Mutations in a nanobody designed against a Secretin/TonB short N-terminal domain-containing protein

The target was a Secretin/TonB short N-terminal domain-containing protein from a Deltaproteobacteria bacterium.

Target sequence: MLPLALLTTFLAAPPSKTVSLELVDAPITHALTLIAEVGDLQLVMGDDVKGTVTVSLVDVAWEDAFNAVLLTHGLVAVPVGELTVVKPAS

Starting nanobody, numbered sequentially rather than by an antibody scheme: QVQLQESGGGLVQAGDSLRLSCAASGRTDSINFMGWFRQAPGKEREFVAASGRFSIYADSVKGRFTISRNNAKNTVYLQMNSLKPEDTAVYYCVALTSELNPSRKGYISPMYWGQGTQVTVSS

Here is the predicted structure of the unmutated complex.
Amino acid sequence: MLPLALLTTFLAAPPSKTVSLELVDAPITHALTLIAEVGDLQLVMGDDVKGTVTVSLVDVAWEDAFNAVLLTHGLVAVPVGELTVVKPAS
Amino acid sequence: QVQLQESGGGLVQAGDSLRLSCAASGRTDSINFMGWFRQAPGKEREFVAASGRFSIYADSVKGRFTISRNNAKNTVYLQMNSLKPEDTAVYYCVALTSELNPSRKGYISPMYWGQGTQVTVSS
């Protein structure tokens, strides 16, 4: 029987990569693309993803940054195969 | 997966304050952000504020509204001060969850919505 400590080590997730960004009135597609590169996502966005974002982030987990931009613009991310498709909610 | 229940809406006068609450239940351990959208009659829904590891505010409410969160209760609060007739809307609680595909190539960020609570600010 393997020791419990060894099984716990195999289940540990790696730490999230961080992102630092300073953007002023930048297109949200630009912001999402920069953050997605840190998260190693293959990103696809339609023409209906519009707007601008102003952010000042220092050493933020890339998931938090990505989700903040999605949320503030009423967007969701859905998987299509290995792609991450960003589209408006509803 | 996640259920949201708003409370605290009502009818107030311009210049008054209100505090909205939203409690999350269900699979709350994956909630990344909780916050609020609003929809005025004849207008599209717009973002108001959200709380996660940091807080975000729409420009139209910055300095007047304050968002706070009790993680132990999975509850978010919106303190609305100096209310204006323009703040009249149905306020919806939202929760954004974050789930990574094991391959890290597919990303899922479902958004869950409450039923809404009416805020009416009369002049």

All structures and binding outcomes were computed, not measured.

The first trial made the mutation N32G in CDR1 of the binder, where the asparagine had hydrogen-bonded to target D64 and N67 and rested against the latter. For this binder, N32G was predicted to hinder binding, and the starting design remained the reference, the best design so far. The variant could not be placed reliably on the target. Glycine has no side chain, so lost polar contacts or a looser loop were plausible causes.

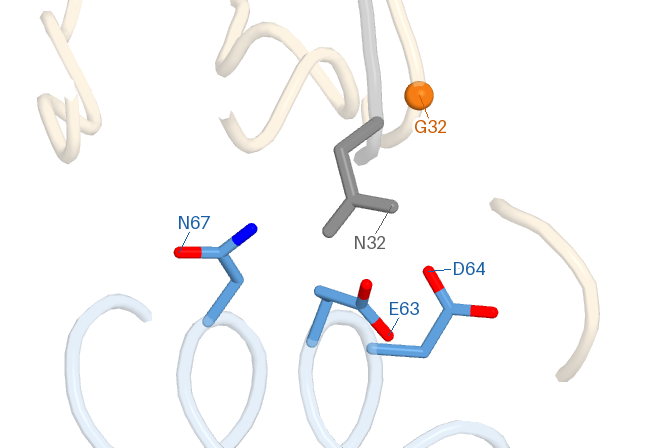
N32G is shown with the old side chain in gray, the new residue in orange and target E63, D64 and N67 in blue. These views use one predicted model apiece and draw its polar contacts as dashes; the text goes by what most predictions agree on, which may be fewer bonds.

Trial 2 introduced M111I in CDR3, replacing a methionine that touched target L71. Predicted binding after this mutation was essentially unchanged, and the reference was retained. The isoleucine lay against target V76 instead, and binder A50 lost its contact with target L71. One hydrophobic contact may have roughly compensated for the others.

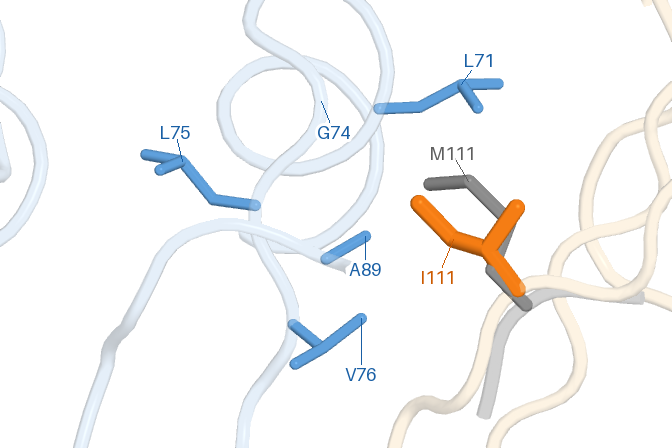
M111I is shown with target L71, G74, L75, V76 and A89.

Trial 3 concerned F33N in CDR1, where the phenylalanine lay along a target helix, touching D64, N67, A68 and L71. Relative to the reference, predicted affinity was greatly lowered. No dependable model of the complex emerged, but a small polar amide probably could not cover the helical surface as the ring had.

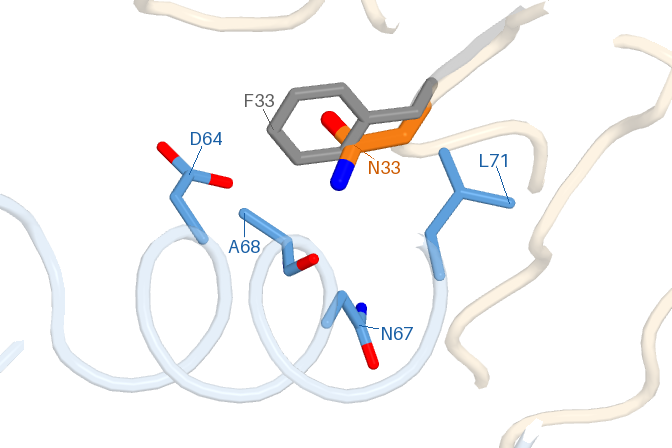
F33N is shown with target D64, N67, A68 and L71.

In trial 4, F33S replaced the same helix-covering ring with serine. The outcome was a large loss of predicted binding, and the binding geometry was uncertain. Serine is shorter still than asparagine and would probably have left the nonpolar target residues A68 and L71 poorly covered.

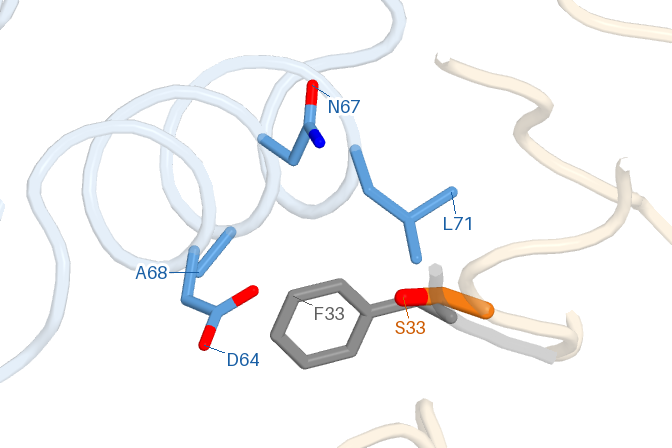
F33S is shown beside target D64, N67, A68 and L71.

Trial 5 made Y107T in CDR3. The tyrosine had contacted target L41, W62, F66, N67 and T84, with a hydrogen bond to N67. Computed binding by the variant trailed far behind that of the reference. Its contacts could not be assigned with confidence, although threonine seemed too short to span this largely aromatic and aliphatic patch.

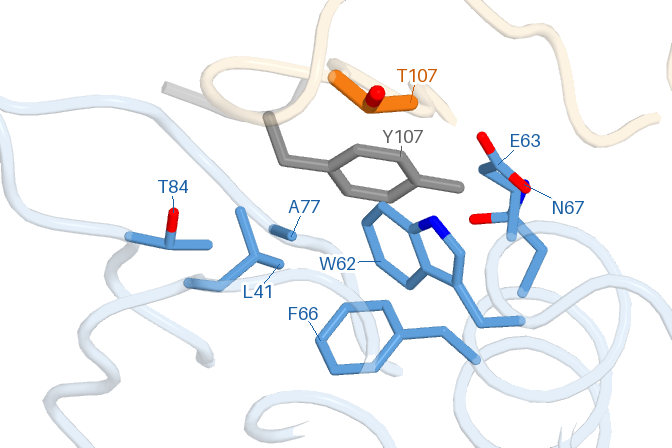
Y107T is shown with target residues including L41, W62, F66, N67 and T84.

Trial 6 tested F33I, exchanging the ring that met target D64, N67, A68 and L71 for a branched aliphatic group. The mutation severely hindered predicted binding and yielded no trustworthy pose. Together with the asparagine and serine variants, it suggested that hydrophobicity alone was insufficient and that the size or flat shape of the ring mattered.

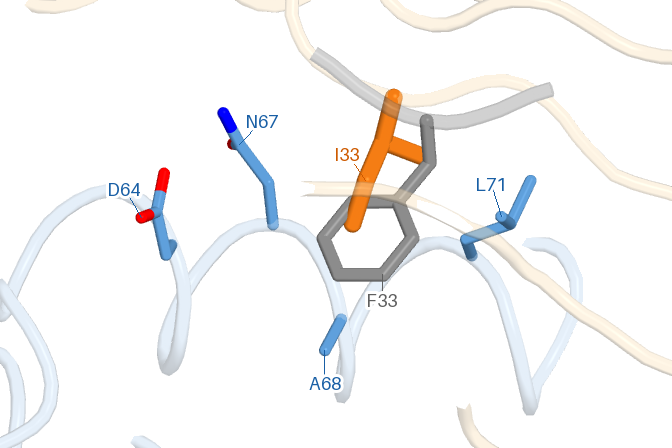
F33I is shown near target D64, N67, A68 and L71.

Trial 7 combined F33N with A50P in CDR2. Both original residues touched target L71, and F33 also reached D64, N67 and A68 on that helix. Modelled binding after the pair of mutations was sharply reduced, with no well-defined complex. F33N had already caused a large loss by itself, so proline evidently offered no rescue, and its own effect remained unknown.

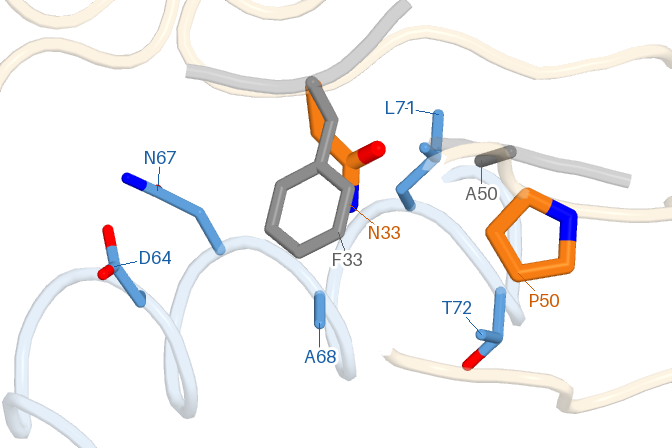
F33N and A50P are shown with target D64, N67, A68, L71 and T72.

Trial 8 paired K105N and Y107R in CDR3. The lysine had touched target E82, while the tyrosine occupied the patch around target L41, W62 and F66. Relative to the reference, expected affinity fell steeply, and the binder's placement was unresolved. A charged arginine may have suited that nonpolar patch poorly, and removing a lysine near a glutamate may also have cost something, but these effects could not be separated.

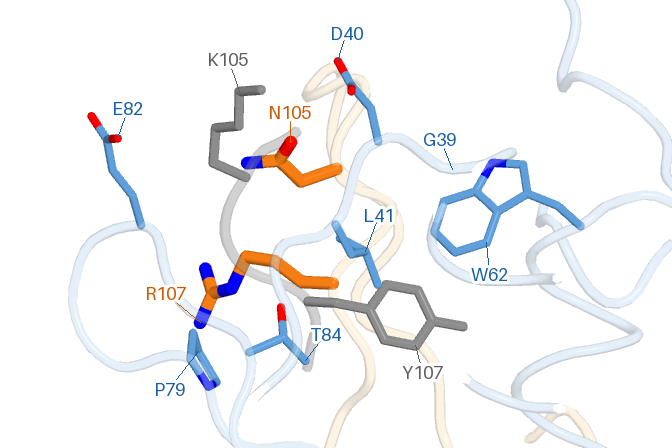
K105N and Y107R are shown with target residues including L41, W62, E82 and T84.

Trial 9 made I108N and S109R in CDR3. The isoleucine had rested on target P79, and the serine had hydrogen-bonded to the backbone of target A77, including through its own main chain. The outcome was a large predicted loss of binding, without a reliable structure. Losing a nonpolar contact and adding a bulky charge could each have disturbed pairing with this target strand.

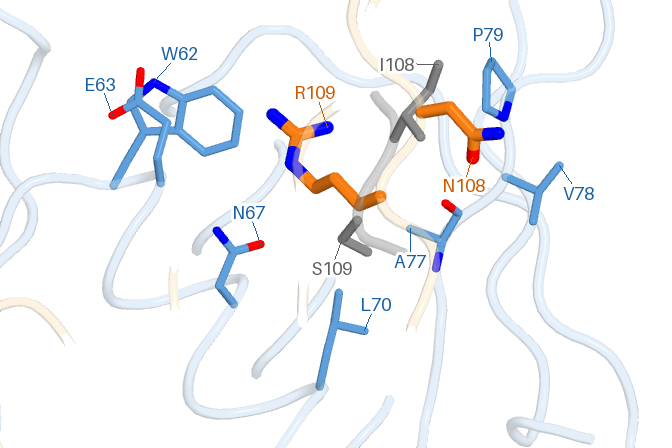
I108N and S109R are shown with target residues including N67, A77, V78 and P79.

In trial 10, R53Q replaced a CDR2 arginine that lay against target D64 and formed a salt bridge with it. Predicted binding by the variant resembled that of the reference, which was still the starting design. Glutamine touched target D64 without the charge pairing, and binder L100 lost contact with target W62. The salt bridge therefore appeared dispensable.

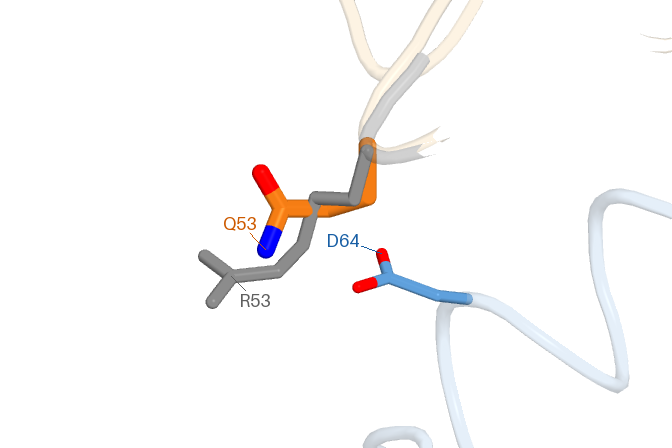
R53Q is shown with target D64.

Trial 11 made Y107F, removing the hydroxyl from the tyrosine that contacted target L41, W62, F66 and T84 and hydrogen-bonded to N67. For this binder, Y107F helped predicted binding, and the variant became the reference. Phenylalanine lost the hydrogen bond to target N67 but kept the packing, reached E63 and made a backbone hydrogen bond with T84. The ring thus seemed to be the useful part, perhaps settling better without a polar tip to accommodate.

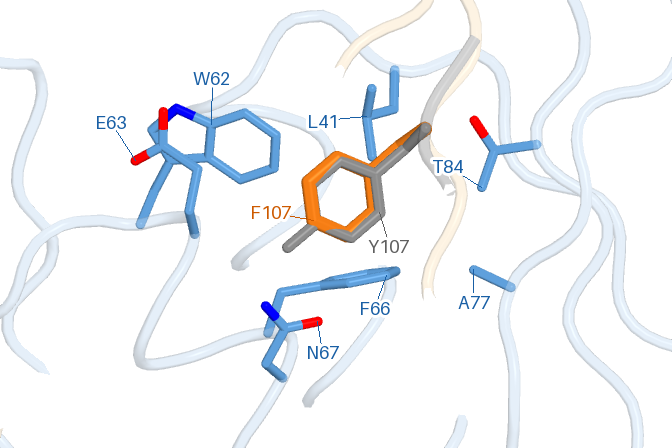
Y107F is shown with target L41, W62, E63, F66, N67, A77 and T84.

Trial 12 introduced R53S into the new reference, in which the arginine touched target D64 but no longer formed a salt bridge. Computed binding after the mutation was improved, and R53S was carried forward. Serine hydrogen-bonded to target D64, while binder F33 gained contact with D64 and binder F54 with target L57. A small polar residue may have satisfied the aspartate while letting the nearby rings approach the target.

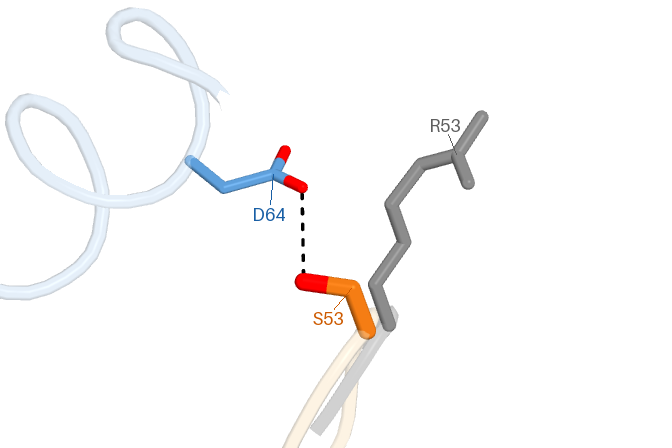
R53S is shown beside target D64.

Trial 13 concerned F107G, which deleted the ring contacting target L41, W62, E63, F66, N67 and T84. Relative to the reference, predicted affinity was lowered. The binder shifted, the glycine only grazed target A77 and P79, binder N32 and F33 lost their packing against target N67, and binder A50 parted from target L71. The ring probably helped to orient the whole interface.

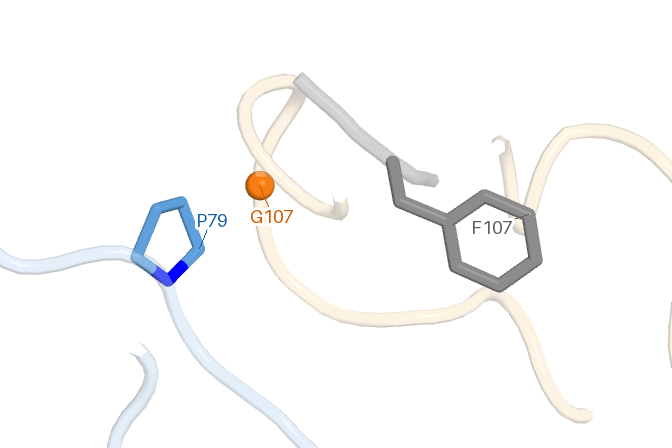
F107G is shown near target P79, with the previous binder superimposed on the new pose.

Trial 14 combined F107G with S109A. Near the phenylalanine in its hydrophobic patch, the serine had hydrogen-bonded to target N67 and lain against A77, pairing with its backbone. The outcome was a loss of predicted binding. In an altered pose, glycine had no consistent partner and alanine merely brushed target N67. Binder F54 gained target A65, but binder I56 left target A68, and target N67 lost its packing with binder N32 and its hydrogen bond with binder S98. Ring removal alone could have accounted for the decline.

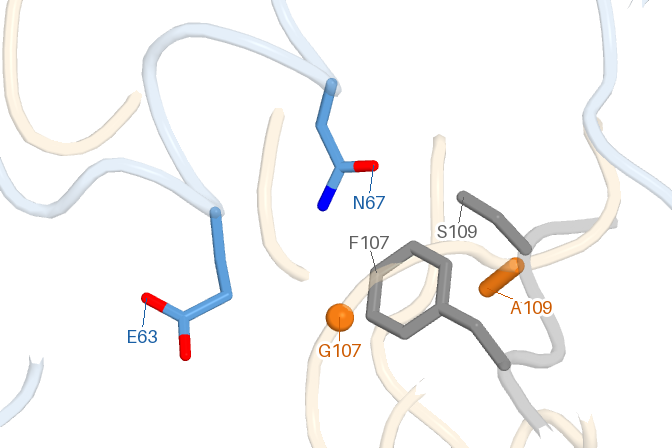
F107G and S109A are shown near target E63 and N67, with the previous binder superimposed on the new pose.

In trial 15, S53T added a methyl group to the serine that hydrogen-bonded to target D64. Modelled binding by the variant trailed that of the reference. Threonine preserved the hydrogen bond and also pressed against D64, so the contacts did not explain the loss. Since the longer arginine and glutamine had been tolerated, branching close to the backbone was one possible cause.

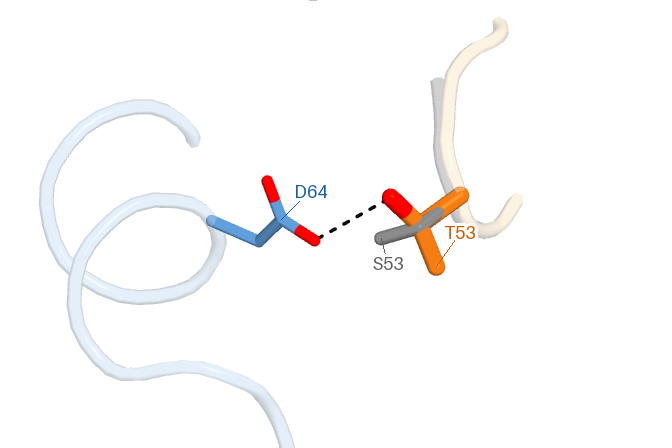
S53T is shown near target D64.

Trial 16 made I56R in CDR2, where the isoleucine sat against A68 and T72 of the target helix. The mutation strongly hindered predicted binding, and no convincing arrangement of the complex was found. A long, charged side chain was probably a poor substitute for a compact nonpolar one against these small, uncharged residues.

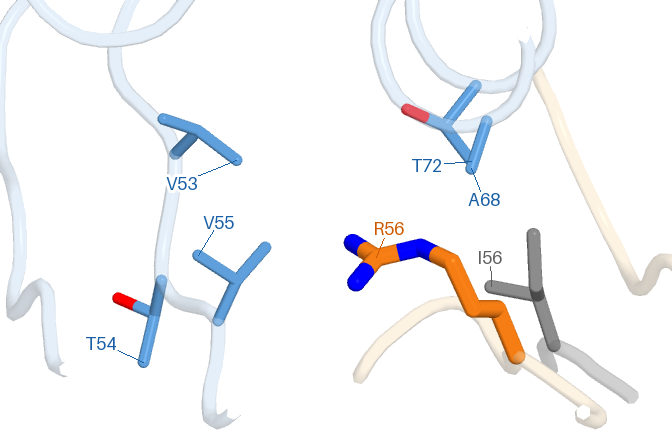
I56R is shown with target V53, T54, V55, A68 and T72.

Trial 17 introduced P110L in CDR3, replacing a proline that made only glancing contact with target V76 and A77. Predicted binding after the mutation was greatly improved, and the variant became the reference. Leucine only skimmed target V76 and V78, and binder F37 lost contact with target G74, so direct contacts did not account for the gain. Releasing the backbone constraint of proline may have let the loop lie more favorably along the target strand.

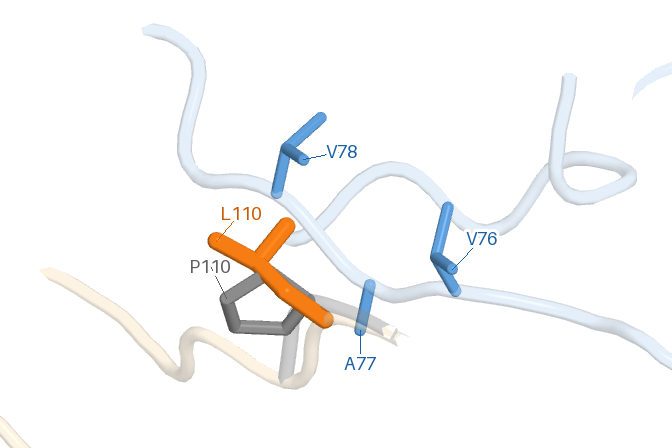
P110L is shown with target V76, A77 and V78.

Trial 18 paired S109A with M111I. In the reference, the serine hydrogen-bonded to target N67 and paired with the backbone of A77, while the methionine touched target L71, G74 and A89. Relative to that design, predicted affinity was raised, and both mutations were kept. Alanine retained the backbone pairing but not the bond to N67, and isoleucine contacted target L71, G74 and V76. Closer nonpolar packing may have helped, but neither mutation could be credited alone, as M111I had been neutral in the starting design and S109A was never tested singly.

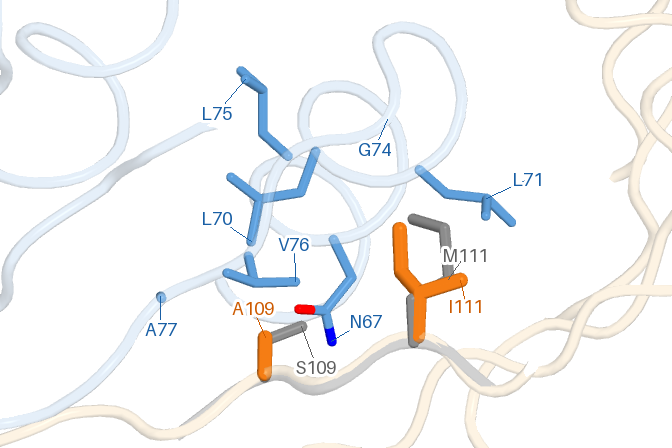
S109A and M111I are shown with target residues including N67, L71, G74, V76 and A77.

The best design overall carried R53S, Y107F, S109A, P110L and M111I. It was predicted to bind far better than the starting nanobody, and its interface was modelled with confidence.

Final sequence: QVQLQESGGGLVQAGDSLRLSCAASGRTDSINFMGWFRQAPGKEREFVAASGSFSIYADSVKGRFTISRNNAKNTVYLQMNSLKPEDTAVYYCVALTSELNPSRKGFIALIYWGQGTQVTVSS

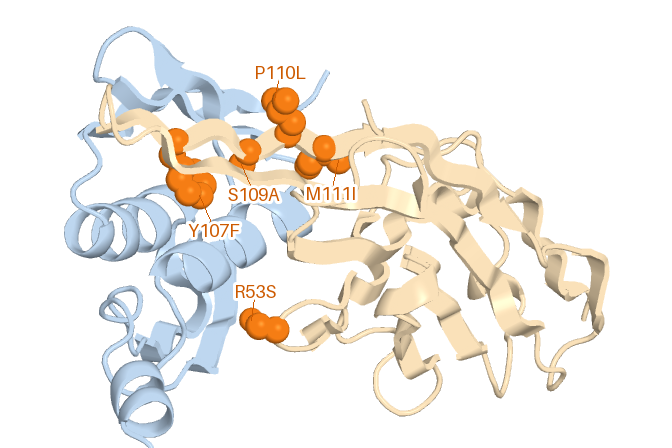
The whole final complex is shown with the target in pale blue, the binder in pale orange and the side chains that differ from the start as orange spheres.

Taken together, the predictions favored a binder that covered the target helix from W62 to T72 with mostly nonpolar side chains and paired with the strand around A77. The clearest anchors were aromatic rings at binder positions 33 and 107, the first over target A68 and L71 and the second, preferably phenylalanine, against target L41, W62 and F66. Binder F54 and I56 extended the nonpolar surface, while binder N32 and S98 supplied hydrogen bonds to target N67. At binder position 53, a small serine hydrogen-bonding to target D64 was preferred, and no salt bridge was needed.

Along the strand, the predictions favored keeping binder I108 against target P79 and the backbone bond from binder position 109 to target A77, with leucine rather than proline at binder position 110 and with A109 and I111 as a pair. They disfavored replacing either anchor ring with a nonaromatic residue, as well as glycine at binder position 32, threonine at 53, arginine at 56, and the combination of asparagine at 108 with arginine at 109.